Mutating a minibinder against an SCP domain protein

The target is an SCP domain-containing protein from Verrucomicrobiales, and the sequence used here may be a single domain of it.

Target sequence: MEDTVKNSQERYKVLTDSLKGNQFEDDESLKGYVGLFSELDSEISWSKGESAFVPAKFNELIALAKPNEDNPDSDVNSLSNLKLVYEKNEAIKSYNEQVNWGTSIYKKLLSEINQRRVALGLIALRIDQELTLASEMHSGDMHFQDFFSHKSFDGSGYAARAKNAGYAGKVYWELLYKLSPEPGEAFKAWWVSDSQRIMMFNKETDSMGVGRVNNYWTVNIGKL

Starting binder, 84 residues: MLSSSEKIAILSILISIIKDLLENDDDDEDEKKKIFNPVFRTFVQLFNDDDDDFGSDGSPESQLENRLFRKLYELLYEFQIKYK

Folding the sequences together gives this model.
Amino acid sequence: MEDTVKNSQERYKVLTDSLKGNQFEDDESLKGYVGLFSELDSEISWSKGESAFVPAKFNELIALAKPNEDNPDSDVNSLSNLKLVYEKNEAIKSYNEQVNWGTSIYKKLLSEINQRRVALGLIALRIDQELTLASEMHSGDMHFQDFFSHKSFDGSGYAARAKNAGYAGKVYWELLYKLSPEPGEAFKAWWVSDSQRIMMFNKETDSMGVGRVNNYWTVNIGKL
Amino acid sequence: MLSSSEKIAILSILISIIKDLLENDDDDEDEKKKIFNPVFRTFVQLFNDDDDDFGSDGSPESQLENRLFRKLYELLYEFQIKYK
């Protein structure tokens, strides 16, 4: 079981490295990479018995690589669309690396999520200062008040906390973890849960906040 | 890599700042939040940086740090409730 997960993680890394490092020279090269990505993700899903949620995202990626009659793309090249997504994701990655108010453990957790979002053809999440503040506040509450819940003692949930911290967008999901101060352990716990994994890979979201106090983690994911 | 005495001094200053924000009704809420938000972030950074050493040796200095972190958290929480 661990060998299967490790092999899938290695294939995922190879795919993401290939996408970051390659310029597509023609449509056949582009179709080749999309096909490999789709096969790798399908293998991961089926070998682990995970939900069918993942195939919908790969159908979107495949559609970007193929002309079809239902997509009016006579002006659009699949290669140009993938290049635009790649360039946007590199700009988001650069922004996330350059923020001086985030700690390295926040950036490490964000990178675990974004590497997989990019490999799945999604837009990377941009770290948000206000969502991070809301996430840090909730992790502090859980640690200092000794509880583990999406609901604060005053009855407020993540949407109210994000608004109070000044977040201008909509929070879609909150992820919580309390067993380790290590970002890899928090990611692994959410990754192996079907319902929580889906929260990290929703195509409508563009923002993430993250906070850790002691071993309590809060991640909020939203859209501006 | 702050020394214990440096952490204690910083925590004492942050406590004083939040007490002043709570006691001063003249400033508006948005101006207070401009001060509160970076103070809260500094608190988290200090707490997480000290986490591996926090309470580990039970010394009077470690116990003082613990009390100051808890005191600062209580004030930060009071602010959050008041200006929710």

The site lies mainly on a helical stretch of the target that includes L133, E136, M137, D141, H143, F144 and Q145, with R212, V213 and N214 alongside. The binder faces it with its second and third helices. Every residue named with a number above 100 belongs to the target, and all others to the binder.

All structures and binding outcomes here are computational estimates, and none has been measured. Each variant is made from, and compared with, the baseline, meaning the best design so far.

1. What does D51A do to the starting design? Binder D51, in helix 2, only grazes target R212. Prediction: The variant outperforms the start in silico and becomes the baseline. A51 lightly touches target N214, and the neighbouring binder D52 gains a salt bridge with R212. Removing one of two adjacent acids may leave the other better placed to pair with the arginine.

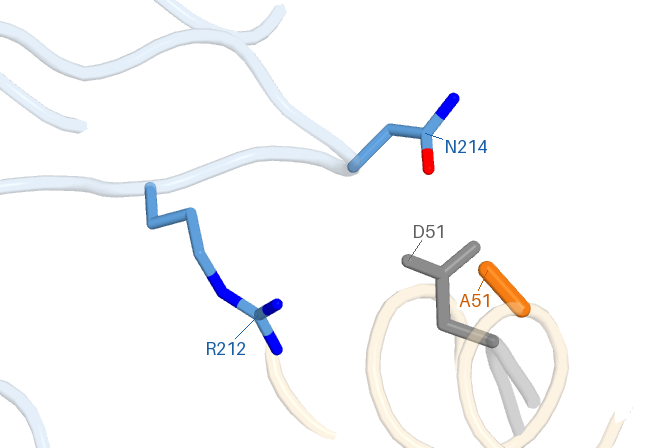
D51A near target R212 and N214, with the old side chain in gray, the new one in orange and target residues in blue. Dashes in these pictures mark polar contacts in a single prediction; the text counts only contacts that most of the models share.

2. How does Q45Y fare? Binder Q45, in helix 2, brushes target W101 and T103. Prediction: In silico it underperforms, so Q45 stays. The tyrosine finds no lasting contact, and although binder R41 gains a hydrogen bond to the backbone of target Q129, the salt bridge from D52 to R212 disappears. The ring seems to add bulk without finding a partner.

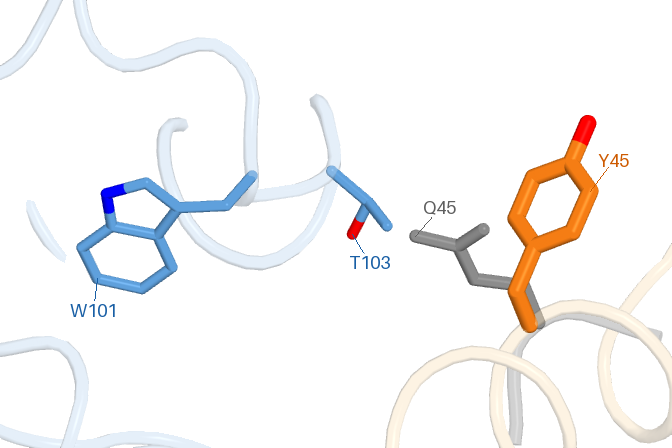
Q45Y with target W101 and T103.

3. What comes of Q80R? Binder Q80, in helix 3, rests against target M137. Prediction: This variant outperforms the baseline in silico, and R80 is carried forward. Arginine still lies against M137 and adds a salt bridge with target D141, while binder K33 loses a hydrogen bond to the backbone of target N164. A long side chain with a positive tip probably suits a spot where a methionine sits beside an acid.

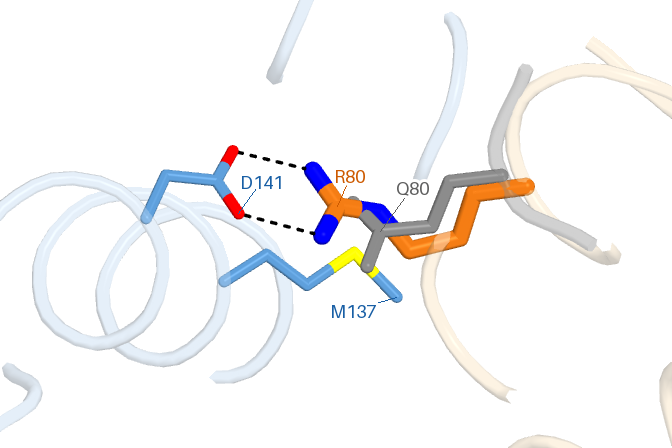
Q80R with target M137 and D141.

4. What is the effect of F47V? Binder F47, in helix 2, lies against target H143, F144 and V213. Prediction: The mutation underperforms in silico and is dropped. Valine keeps F144 and V213 but no longer reaches H143, and the D52 salt bridge with R212 is lost. It is hydrophobic, but probably too short to fill the space the ring occupies.

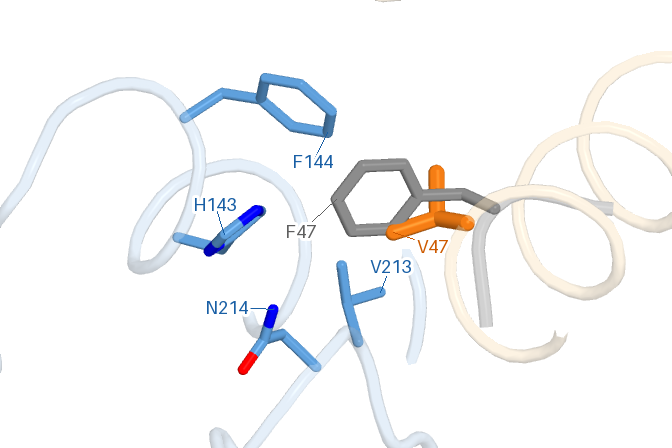
F47V among target H143, F144, V213 and N214.

5. What happens with F40L? Binder F40, in helix 2, covers target L133, E136 and M137. Prediction: The variant underperforms by a wide margin in silico, and F40 stays. Leucine retains L133 and M137 but loses E136. Binder F36 also comes away from M137, and binder N48 loses its hydrogen bond to the N214 backbone while gaining one from its own backbone to R212. A broad, flat ring likely seats this helix in a way that leucine cannot.

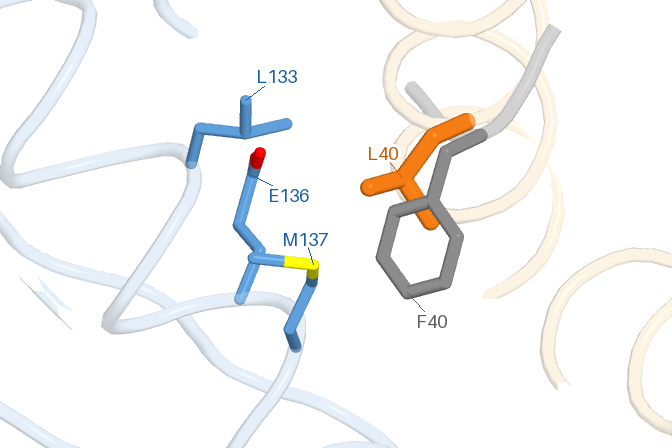
F40L with target L133, E136 and M137.

6. How does the design respond to Y73R? Binder Y73, in helix 3, hydrogen bonds to target D141 and Q145 and leans on F144 and Q145. Prediction: It falls far short of the baseline in silico and is discarded. Arginine keeps only the contact with F144 and forms no salt bridge with D141, though binder Y77 picks up hydrogen bonds to that aspartate and its backbone. The position appears to need tyrosine's rigid ring and precisely held hydroxyl.

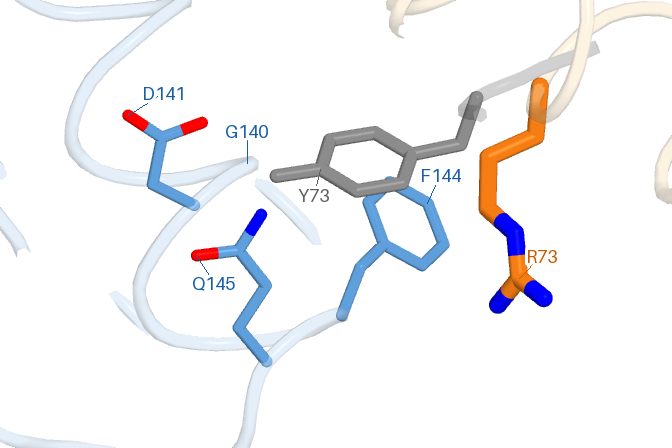
Y73R with target G140, D141, F144 and Q145.

7. What does R80F bring? Binder R80 lies along target M137 and pairs with D141. Prediction: In silico the variant underperforms heavily, so R80 remains. No reliable binding pose emerges, leaving no new contacts to examine. Phenylalanine cannot form the salt bridge, but the earlier glutamine docks without one, so the stiff, nonpolar ring may itself fit poorly beside D141.

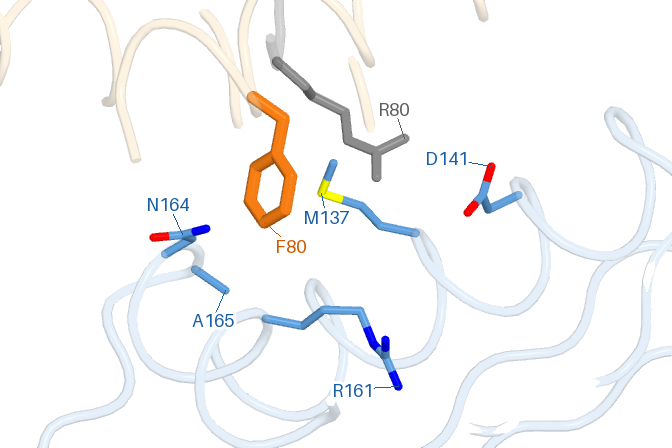
R80F with target M137, D141, R161, N164 and A165.

8. Where does F40K lead? Binder F40 spans target L133, E136 and M137. Prediction: The mutation greatly underperforms in silico and is not kept. The binder cannot be placed on the target with confidence. Lysine could in principle pair with E136, but it would also bring a charge against L133 and M137 and probably cannot replace the ring's surface.

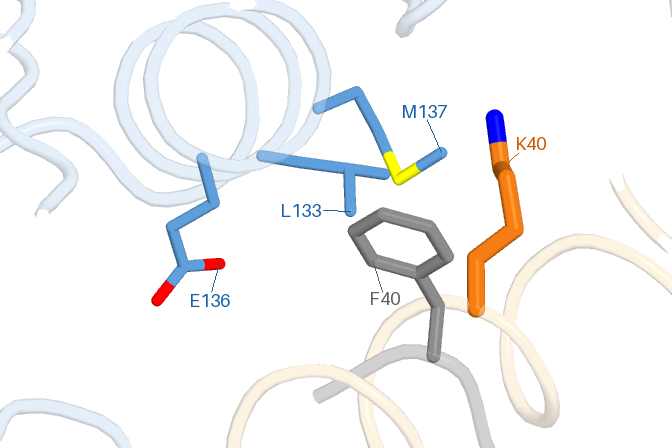
F40K with target L133, E136 and M137.

9. What do M1G and R41P do together? Binder M1, at the start of the chain, has no stable contact with the target, while R41, in helix 2, touches target W101 and forms a salt bridge with E136. Prediction: The pair outperforms the baseline in silico, and both mutations are carried forward. G1 stays clear of the target, and P41 gives up the arginine's contacts to sit against L133. Proline often disrupts a helix, yet here its compact ring may extend the hydrophobic patch beside binder F40. Neither mutation is tested alone, so the gain cannot be assigned to either.

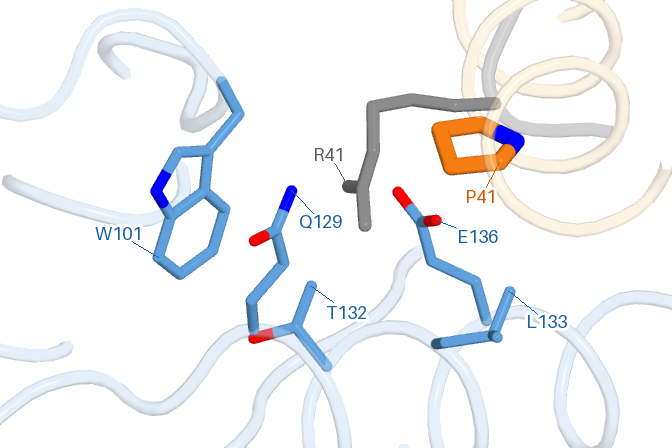
R41P with target W101, Q129, T132, L133 and E136.

10. How does F36H turn out? Binder F36, in helix 2, makes only glancing contact with target M137. Prediction: The variant strongly underperforms in silico, and F36 stays. Histidine holds no contact with the target, the binder shifts position, and D52 loses its salt bridge with R212. So light an original contact does not explain so large a loss, but F36 may help support the binder's own fold or its docking angle.

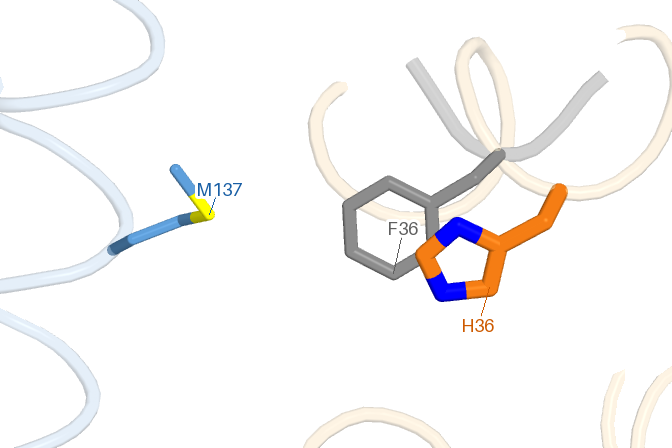
F36H beside target M137.

11. What follows from R70K? Binder R70, in helix 3, donates a hydrogen bond to the backbone of target F144. Prediction: The two designs perform about equally in silico, and the baseline keeps R70. Lysine only skims F144, without the hydrogen bond. That bond seems to contribute little, at least when the positive charge is preserved.

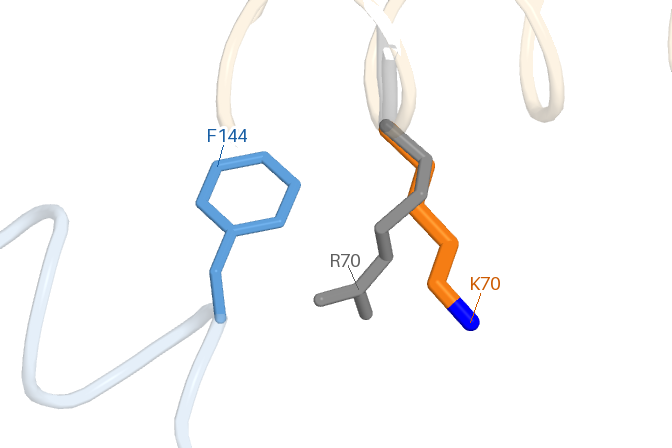
R70K beside target F144.

12. What is the result of G58N with L64E? Neither binder G58, in a loop, nor L64, in helix 3, is in regular contact with the target. Prediction: In silico the variant roughly matches the baseline, and neither mutation is adopted. N58 and E64 also stay off the target, which likely explains why the added polarity makes little difference.

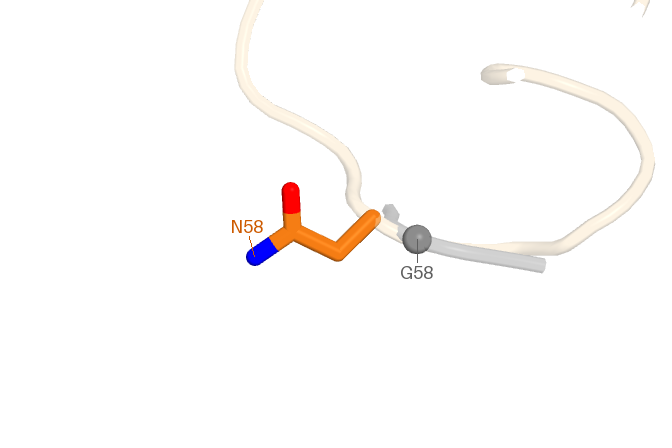
G58N, with no target residue close enough to be drawn.

13. How do F40Y and I81Q fare together? Binder F40 sits on target L133, E136 and M137, and I81, in helix 3, just reaches target D154. Prediction: The pair is about level with the baseline in silico and is not carried forward. Y40 covers the same residues as phenylalanine, and Q81 remains at the fringe of D154. Set beside the leucine and lysine variants, this suggests that the aromatic ring is what matters at position 40, although tyrosine is not tested on its own.

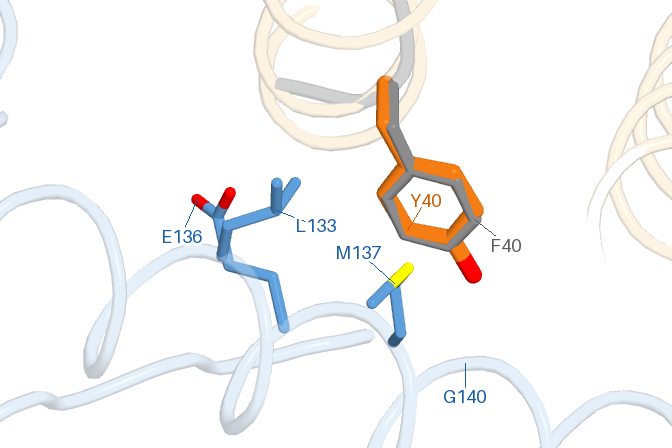
F40Y with target L133, E136, M137 and G140.

14. What does F47E do? The ring of binder F47 meets target H143, F144 and V213. Prediction: This variant underperforms severely in silico, so F47 is retained. Glutamate touches only F144, losing both H143 and V213. A negative charge is probably costly on this largely nonpolar patch, which would explain why it does worse than valine.

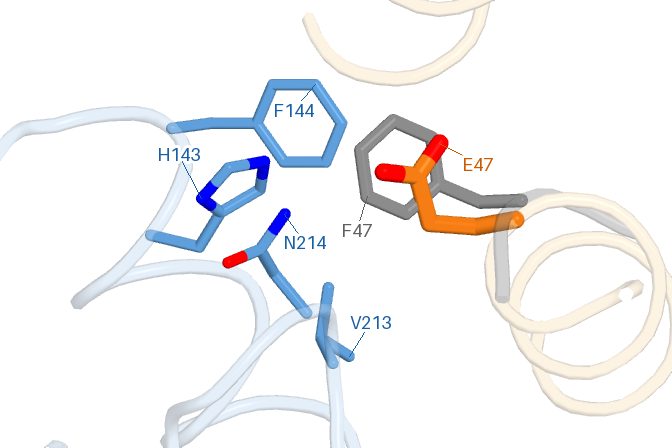
F47E among target H143, F144, V213 and N214.

15. What about F47P? Binder F47 again starts out against target H143, F144 and V213, from within helix 2. Prediction: The baseline far outperforms it in silico and stays unchanged. The variant yields no dependable pose. Proline lacks the reach of phenylalanine and may also bend the helix beside binder N48, which hydrogen bonds to the target's backbone.

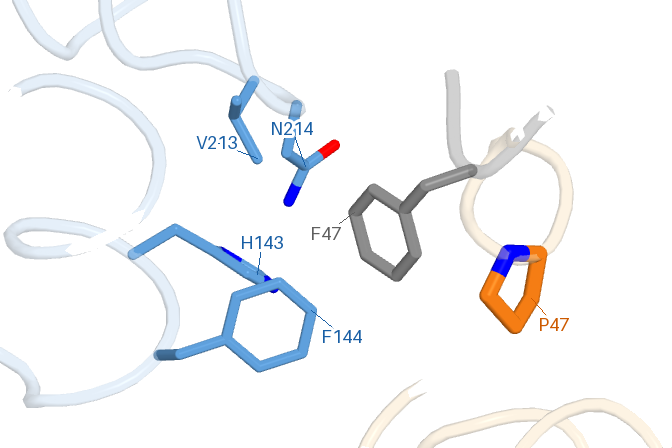
F47P laid onto the earlier design's pose, with target H143, F144, V213 and N214.

16. How does Y73M compare? Binder Y73 nestles against target D141, F144 and Q145, with hydrogen bonds to D141 and Q145. Prediction: Methionine underperforms drastically in silico, and Y73 stays. No convincing complex is modelled. Like arginine, methionine is long and flexible and has neither ring nor hydroxyl, so both results suggest that tyrosine's combination matters, without showing which part counts more.

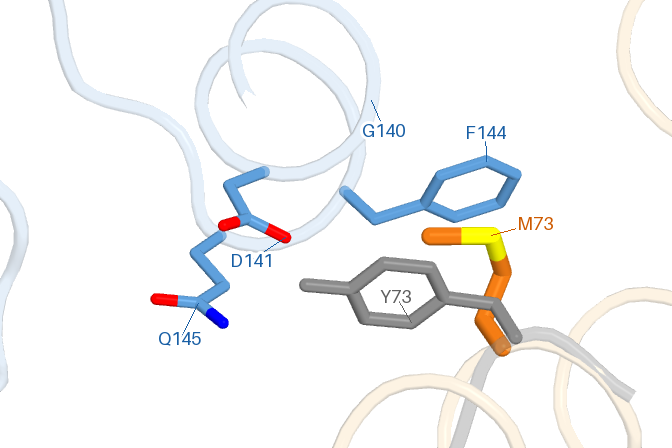
Y73M laid onto the earlier design's pose, with target G140, D141, F144 and Q145.

17. What happens when F36H is combined with F40Y? Binder F36 grazes target M137, and F40 lies over L133, E136 and M137. Prediction: The combination underperforms substantially in silico, and neither mutation is kept. The binder moves, H36 makes no lasting contact, and P41 leaves L133. Y40 keeps L133 and E136 and adds a hydrogen bond to E136, but loses M137. F36H is the likely cause, since it causes a large loss and a shift by itself, and the new hydrogen bond does not compensate.

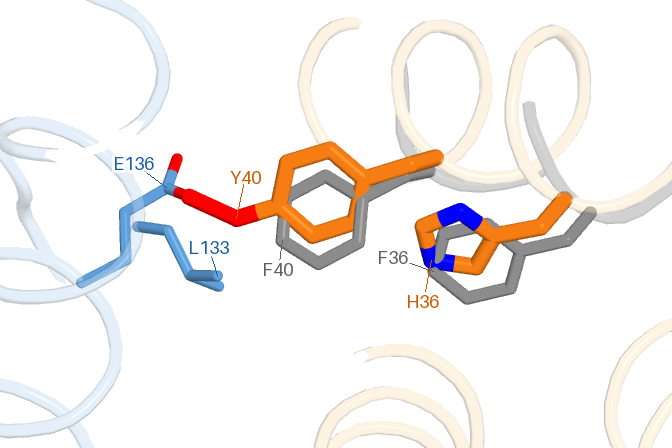
F40Y and F36H, with the old binder laid onto the new pose and target L133 and E136 drawn.

The best design overall is variant 9, which carries M1G, R41P, D51A and Q80R. It far outperforms the starting design in silico, and its interface is predicted with confidence.

Final binder: GLSSSEKIAILSILISIIKDLLENDDDDEDEKKKIFNPVFPTFVQLFNDDADDFGSDGSPESQLENRLFRKLYELLYEFRIKYK

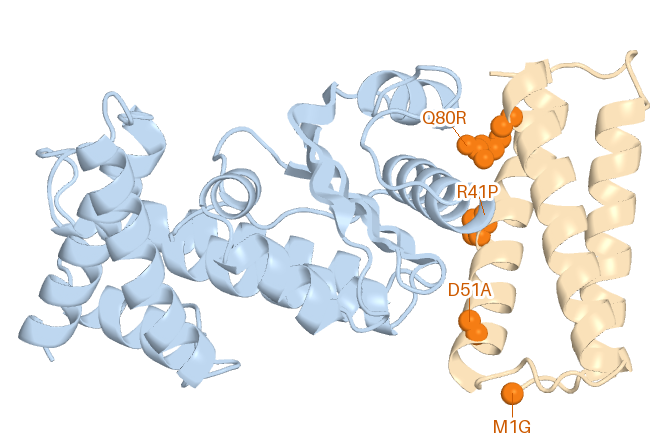
The final complex, with the target in pale blue, the binder in pale orange and the side chains that differ from the start as orange spheres.

What does this target want from a binder? The predictions favor an aromatic core. Binder position 40 needs a ring over target L133, E136 and M137, with phenylalanine the established choice and tyrosine apparently tolerated. Position 47 favors phenylalanine against H143, F144 and V213, and position 73 favors tyrosine, which both lies against the target and hydrogen bonds to D141 and Q145. F36 is worth keeping despite its faint contact.

Around that core, the predictions favor positive charge facing target D141, supplied by binder R80, and negative charge facing target R212, supplied by D52 with alanine at 51. Proline at 41 is favored in combination with M1G. Binder N37, F43, V44, N48, Y77 and K84 also contact the target in the final model, but no variant tests them. The mutations tried at 58, 64, 70 and 81 make little apparent difference.

The predictions argue against smaller aliphatic or charged side chains at 40 and 47, proline at 47, flexible replacements for Y73, histidine at 36, tyrosine at 45 and phenylalanine at 80.